Our target is the hydrogenase nickel incorporation protein from Fervidicoccus fontis.

Here is its sequence: MNMHEIAIAQGIIEAIKEKAFHEKISEVKVLFGELQNIDINIVMNYVTMTLESLNIKVKLSYEIREARFKCNKCGYEWSLSDVSLSEDEREMIHFMPEAVHTVVSCPNCKSSDFEVLDGKNVMMLVR

And here is the starting nanobody, numbered straight along the chain: QVQLVESGGGLVQAGGSLRLSCAASGRTFGIQAMGWFRQAPGKEREFVAAINIFSGSTYYADSVKGRFTISRDNAKNTVYLQMNSLKPEDTAVYYCAAALSWRGGNTDPDDYDYWGQGTQVTVSS

Modelled complex:
């Protein structure tokens, strides 16, 4: 079922159209949060095809946005890349991002009481 | 990083056909497009064809349009260049390239972030 990805792609397209109405834009970068379960191929296909059909000429790219955390106990901040994870743990987080709280703990104090600062959403940068 | 390996080059008579392959490996998740360029001795590298790997949109240089077809197999991270009705002026080293961005054609070599080592195509009269 691709309805979630299509809704996200439509949101990206509407945002691009809104920006293009108000200003000249040349580049769009879609930032997919590391802690999200969206099929990037589906979103990027839909965005690419739609921009072409609308004759909107922008340099389109995408990146994975690294997840970032902050410990509620000691205030330490880290990224998912600072933690050793097995392939099974990475897959679990990919399909069920909320599982990050069960497989990751603060590297400084080992607390499991932390918040996600970034990496849970889809964003875009426009130039 | 991304590695690109071309294959399928060789010697062929004018009017003949060849199919080039380019397999991408490594961290390919950021690739949006792949393309083919060619360079004859003493000439600058020129655009041949490009394909967007998400949408399948294709673009061709005027000199090859109608004779060459670019296609993709996303499951294999591979693109192909089917070259039909080959002419002596098609003689060149053919380079595969991959791009992390797309701007509706990607005909400029500077649009590409990764390059293969090239495969020789020689078309005899």
């Amino acid at each position: 079922m691709n309805m979630h990805e299509i809704a996200i792609a439509q949101g990206i397209i509407e945002a691009i159209k809104e920006k293009a109405f108000h200003e000249k834009i040349s580049e769009v970068k879609v930032l997919f949060g590391e802690l999200q379960n969206i099929d990037i191929n589906i979103v990027m296909n839909y965005v690419t095809m739609t921009l072409e059909s609308l004759n909107i000429k922008v340099k389109l790219s995408y990146e994975i946005r690294e997840a970032r955390f902050k410990c509620n106990k000691c205030g330490y901040e880290w990224s998912l890349s600072d933690v050793s994870l097995s392939e099974d743990e990475r897959e679990m987080i990919h399909f069920m991002p909320e599982a990050v709280h069960t497989v990751v703990s603060c590297p400084n104090c080992k607390s499991s009481d932390f918040e996600v600062l970034d990496g849970k959403n889809v964003m875009m940068l426009v130039r | 990083q991304v590695q690109l390996v071309e294959s399928g080059g060789g010697l062929v008579q004018a009017g003949g056909s060849l199919r080039l392959s380019c397999a991408a490996s490594g961290r390919t998740f950021g690739i949006q497009a792949m393309g083919w360029f060619r360079q004859a001795p003493g000439k600058e590298r020129e655009f041949v064809a490009a394909i967007n790997i998400f949408s399948g949109s294709t673009y061709y240089a005027d000199s090859v349009k109608g004779r060459f077809t670019i296609s993709r197999d996303n499951a294999k991270n591979t693109v192909y260049l089917q070259m039909n009705s080959l002419k002596p002026e098609d003689t060149a080293v053919y380079y595969c390239a991959a791009a992390l961005s797309w701007r509706g054609g990607n005909t400029d070599p500077d649009d590409y972030d990764y390059w293969g080592q090239g495969t020789q195509v020689t078309v005899s009269s």

Every structure and every verdict on binding comes from a prediction, not a measurement.

The first trial was W102Y, in the binder's CDR3, and my guess from the prediction was that it weakened binding. Tyrosine offered a smaller, more polar aromatic side chain, but neither design could be placed reliably on the target, so I can't tell you which contact suffered.

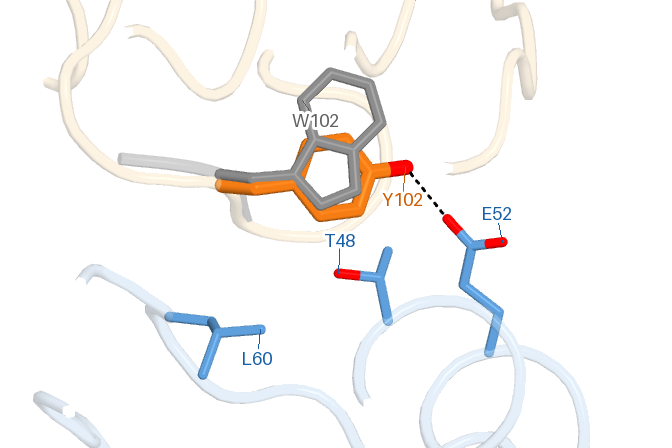
Here is W102Y, with the old side chain gray, the new one orange, and target residues T48, E52 and L60 blue. These views use one predicted model apiece and draw its polar contacts as dashes; the discussion ignores those that don't recur across predictions.

For S101P, next door, the expected binding was weaker than that of the baseline, meaning the best design so far. Proline restricts the backbone, which may not have suited CDR3, though there was no trustworthy complex to check.

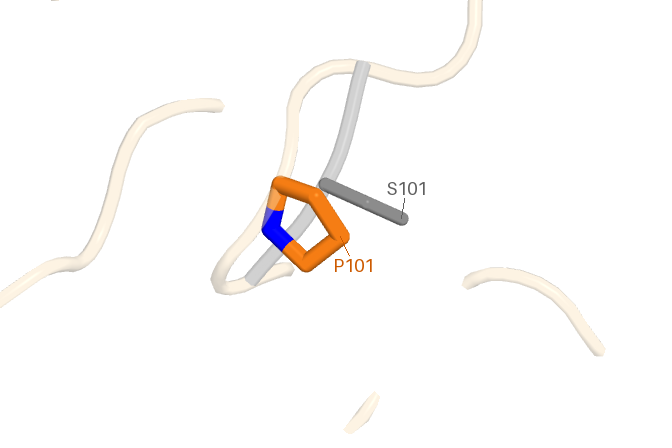
This is S101P, with the old binder laid onto the new pose and no target residue near enough to draw.

Under F54V, in the binder's CDR2, predicted binding was worse. An aromatic ring gave way to a small branched side chain, but the docking remained too uncertain to explain the loss.

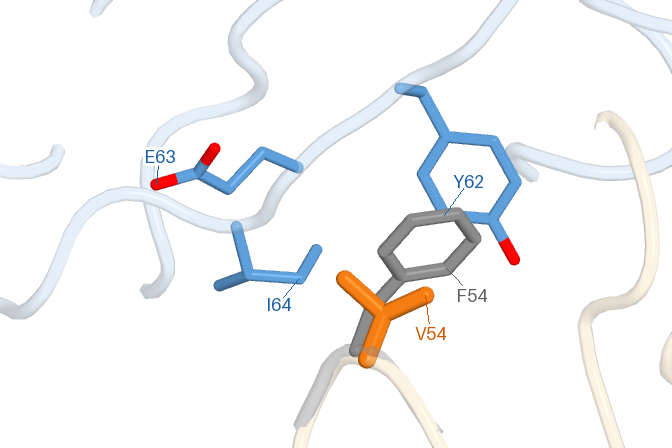
F54V appears with target Y62, E63 and I64, the old binder laid onto the new pose.

Bearing S55P, also in CDR2, the binder was predicted to bind less strongly. It gave up a hydroxyl and some flexibility, again without a dependable pose to interpret. The starting sequence remained the baseline.

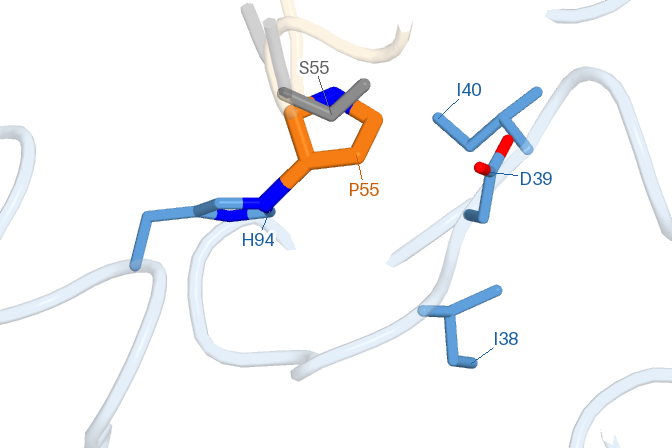
S55P appears with target I38, D39, I40 and H94, the old binder superimposed on the new pose.

The R103S variant, in CDR3, showed better predicted binding and became the baseline. Now there was a credible complex, in which the serine just grazed target V58 and K59. So the benefit probably came from removing arginine, whose length and positive charge may have sat badly near that lysine.

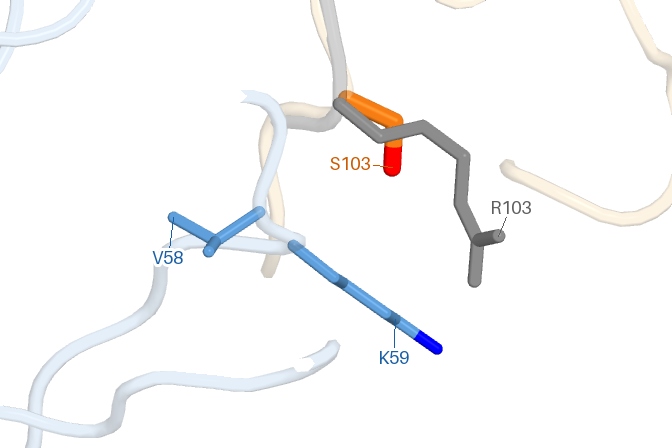
Here is R103S beside target V58 and K59.

Next came G104W, one step along CDR3, and my reading of the prediction was that binding stayed about the same. Glycine had made no consistent contact, while tryptophan lay against target E52, N55 and K57. Those polar neighbours perhaps offered a large ring little reward, and the baseline kept its glycine.

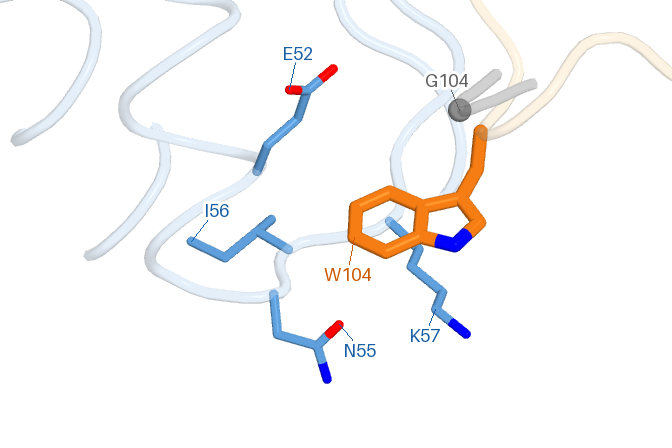
This is G104W with target E52, N55, I56 and K57.

For W102Y, now on the R103S background, the expected binding was far weaker than the baseline's. Binder W102 had formed a hydrogen bond with target L60, backbone to backbone, and with tyrosine the pose became uncertain. Tyrosine has the same backbone atoms, so I suspect tryptophan's side chain helped hold them in position.

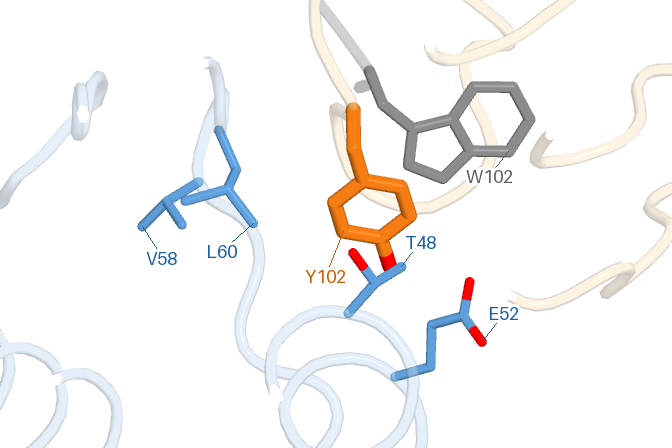
W102Y is drawn with target T48, E52, V58 and L60.

Under N52Q, in CDR2, modelled binding was much worse. The asparagine had only brushed target T48, yet one extra methylene left no reliable pose. That light contact doesn't explain so large a loss.

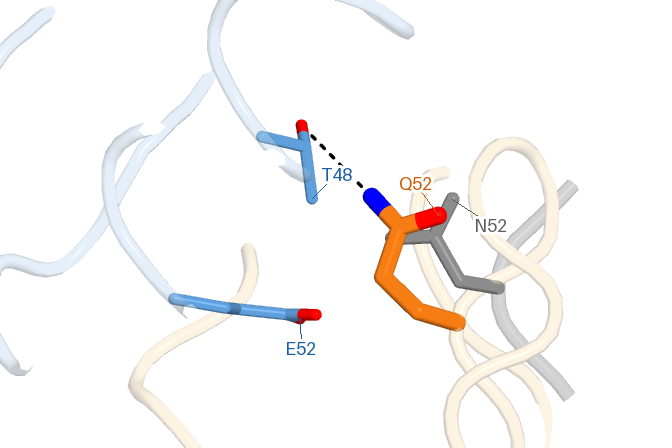
Here is N52Q with target T48 and E52.

Bearing S103D, the binder was predicted to bind with roughly unchanged strength. Aspartate, like serine, skimmed target V58 and K59, and a salt bridge appeared between binder D111 and target K59. Exposed salt bridges often earn little, because water competes for the charges, and that may have applied here. Serine stayed.

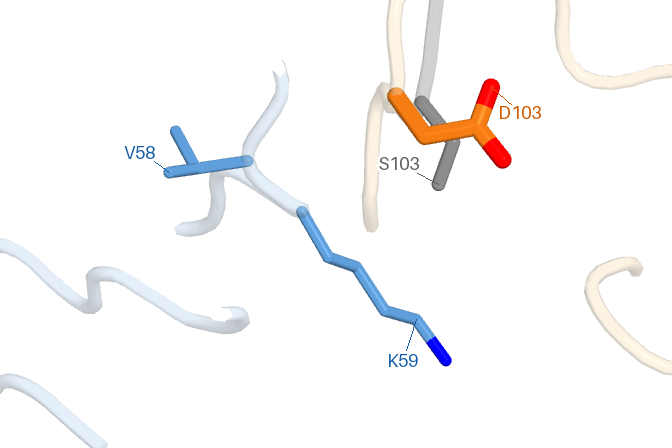
S103D is shown beside target V58 and K59.

The L100F variant, in CDR3, showed poorer predicted binding. Leucine had made glancing contact with target L60 and S61, and with phenylalanine the binder's placement became doubtful. Perhaps the bulkier ring disturbed the loop.

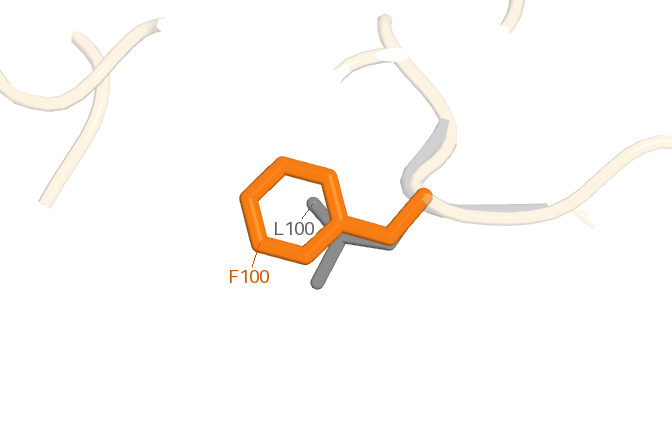
This is L100F, with no target residue close enough to draw.

Then came F54E, and my guess from the modelling was that it weakened binding greatly. Binder F54 had rested against N41, M44 and N45 on a target helix and Y62 on a strand. Glutamate left no convincing pose, plausibly because it put a charge where a nonpolar ring had fitted.

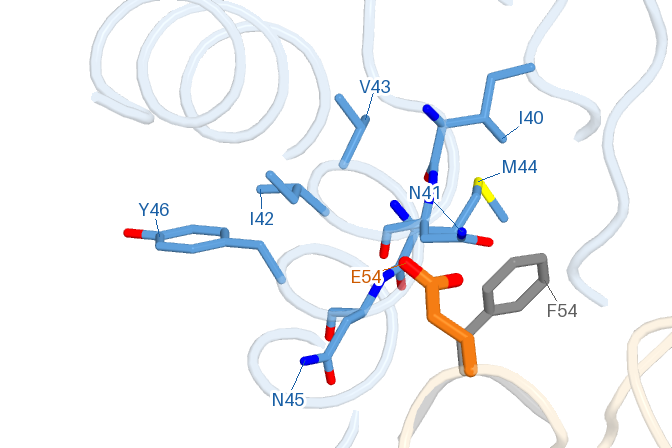
The F54E variant is laid onto the earlier design's pose, with target I40 through Y46.

For F54W, we'd also have expected far weaker binding than the baseline's. The side chain stayed aromatic, yet the well-defined fit against target N41, M44, N45 and Y62 gave way to an uncertain pose. Apparently size and shape mattered too.

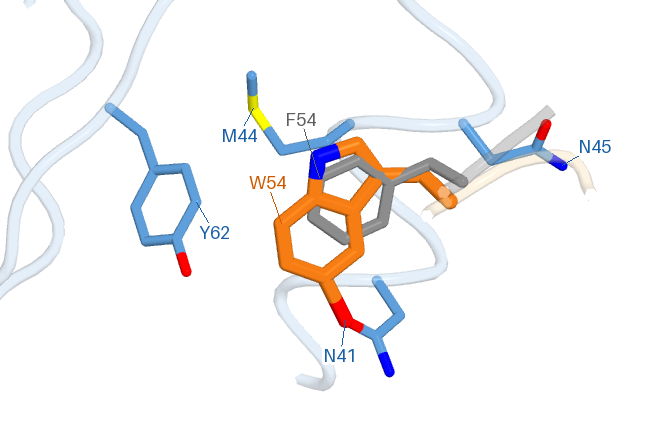
Here is F54W with target N41, M44, N45 and Y62.

Under Q32F, in CDR1, predicted binding was better. Glutamine had hydrogen-bonded to the backbone of target L60 and leaned on S61 and Y62. Phenylalanine surrendered that bond but packed against target M44, L60, S61 and Y62. Covering this largely hydrophobic patch between helix and strand seemed to be worth the trade, and Q32F joined R103S in the baseline.

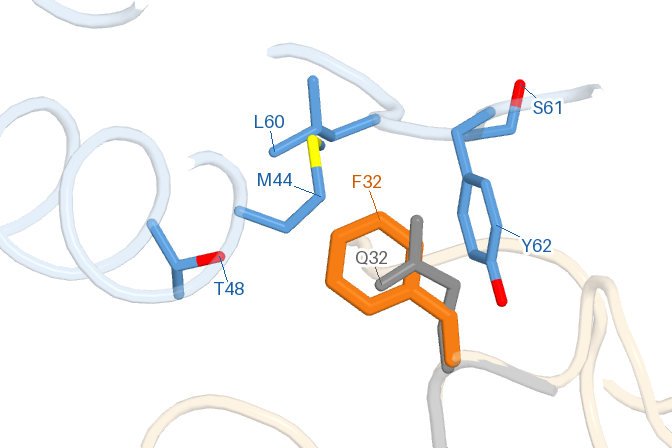
Q32F is drawn with target M44, T48, L60, S61 and Y62.

With F54T, I took the prediction to mean much weaker binding. Where phenylalanine had reached target N41, M44, N45 and Y62, threonine reached only M44. Binder G30 also lost its backbone hydrogen bond to target Y62, and binder S55 lost its packing against target T48. Since smaller, charged and larger replacements had all fared worse, I inferred a close fit for phenylalanine.

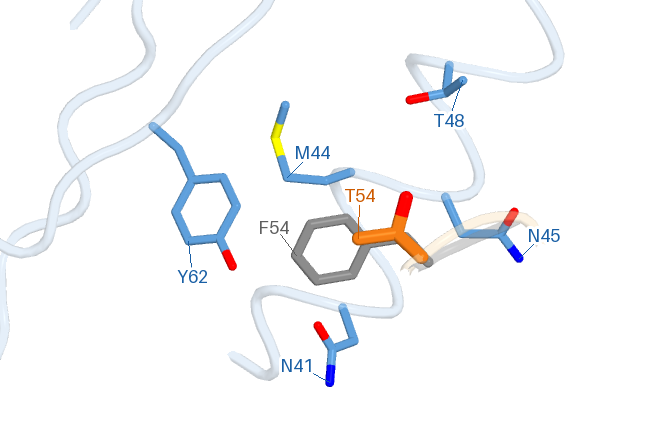
This is F54T among target N41, M44, N45, T48 and Y62.

For S55P on this newer baseline, the expected binding was far weaker. Serine had sat against target T48 and M49, whereas proline met M49 and E52. Binder W102 picked up packing with target T48, L51 and E52, but binder F54 lost touch with target Y62. Proline may have reshaped CDR2 at a cost the new contacts couldn't repay.

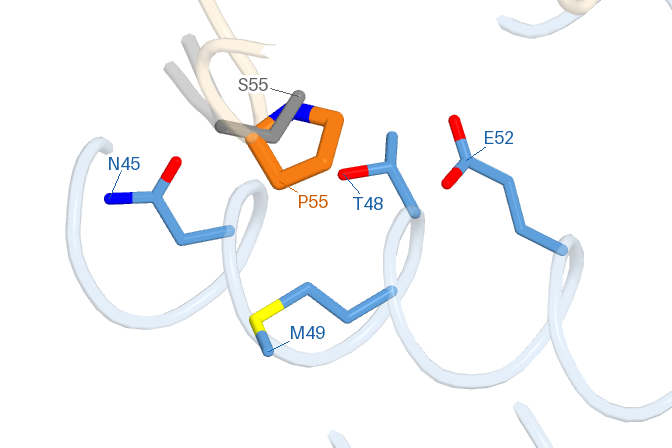
Here is S55P with target N45, T48, M49 and E52.

Bearing G104W, this time alongside Q32F and R103S, the binder was predicted to bind more strongly. Glycine had still lacked a steady partner. Tryptophan now nestled against target T48, L51, E52, K57, V58 and L60, and hydrogen-bonded to the V58 backbone. Meanwhile, binder W102 gained packing against target L60 and lost a hydrogen bond to target E52.

Remember that this same mutation had made little difference earlier. Here the ring reached hydrophobic residues between helix and strand, perhaps because Q32F had altered how the binder sat. G104W was carried forward.

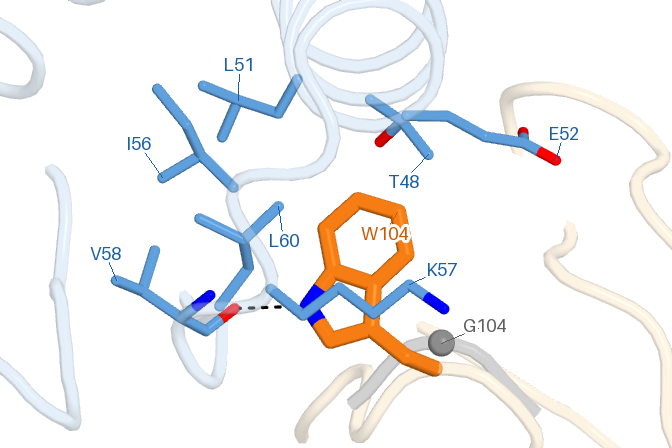
G104W appears with target T48, L51, E52, I56, K57, V58 and L60.

The F29N variant, in CDR1, showed better predicted binding and was kept. Phenylalanine had lain across target Y62, E63 and I64, while asparagine touched only I64. Losing contacts doesn't itself explain a gain, though a smaller, polar residue may have let the loop settle more comfortably.

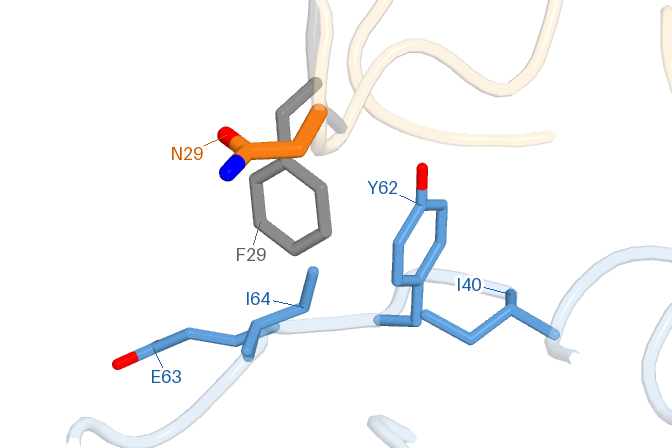
Here is F29N with target I40, Y62, E63 and I64.

So the best design overall carried F29N, Q32F, R103S and G104W. It had a confidently modelled interface and was predicted to bind far better than the start.

Here is its sequence: QVQLVESGGGLVQAGGSLRLSCAASGRTNGIFAMGWFRQAPGKEREFVAAINIFSGSTYYADSVKGRFTISRDNAKNTVYLQMNSLKPEDTAVYYCAAALSWSWGNTDPDDYDYWGQGTQVTVSS

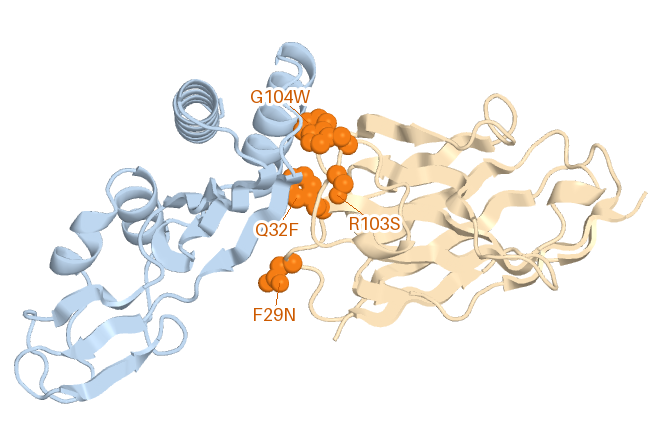
This is the whole final complex, with the target pale blue, the binder pale orange and the mutated side chains as orange spheres.

What, then, does this target want from a binder? The predictions favored aromatic side chains from all three loops, spanning a target helix and the neighbouring strand. Binder F32 covered target M44 and L60 through Y62, and binder F54 fitted against target I40, N41, M44, N45 and Y62. Binder W104, which helped only once F32 was present, packed around target T48, L51 and L60 and hydrogen-bonded to the backbone of K57 and V58. Binder W102 held target L60 through both packing and a backbone hydrogen bond.

Around those rings, the predictions favored small or polar residues. Binder N29 touched target I64, binder G30 hydrogen-bonded to target Y62, binder S55 rested on target T48 and M49, and binder S57 hydrogen-bonded to target E52. At binder position 103, serine did better than arginine, and aspartate did about as well as serine.

As for what to avoid in the binder, the predictions went against proline at 55 or 101, glutamine at 52, phenylalanine at 100, and every replacement tried for F54 or W102, even another aromatic.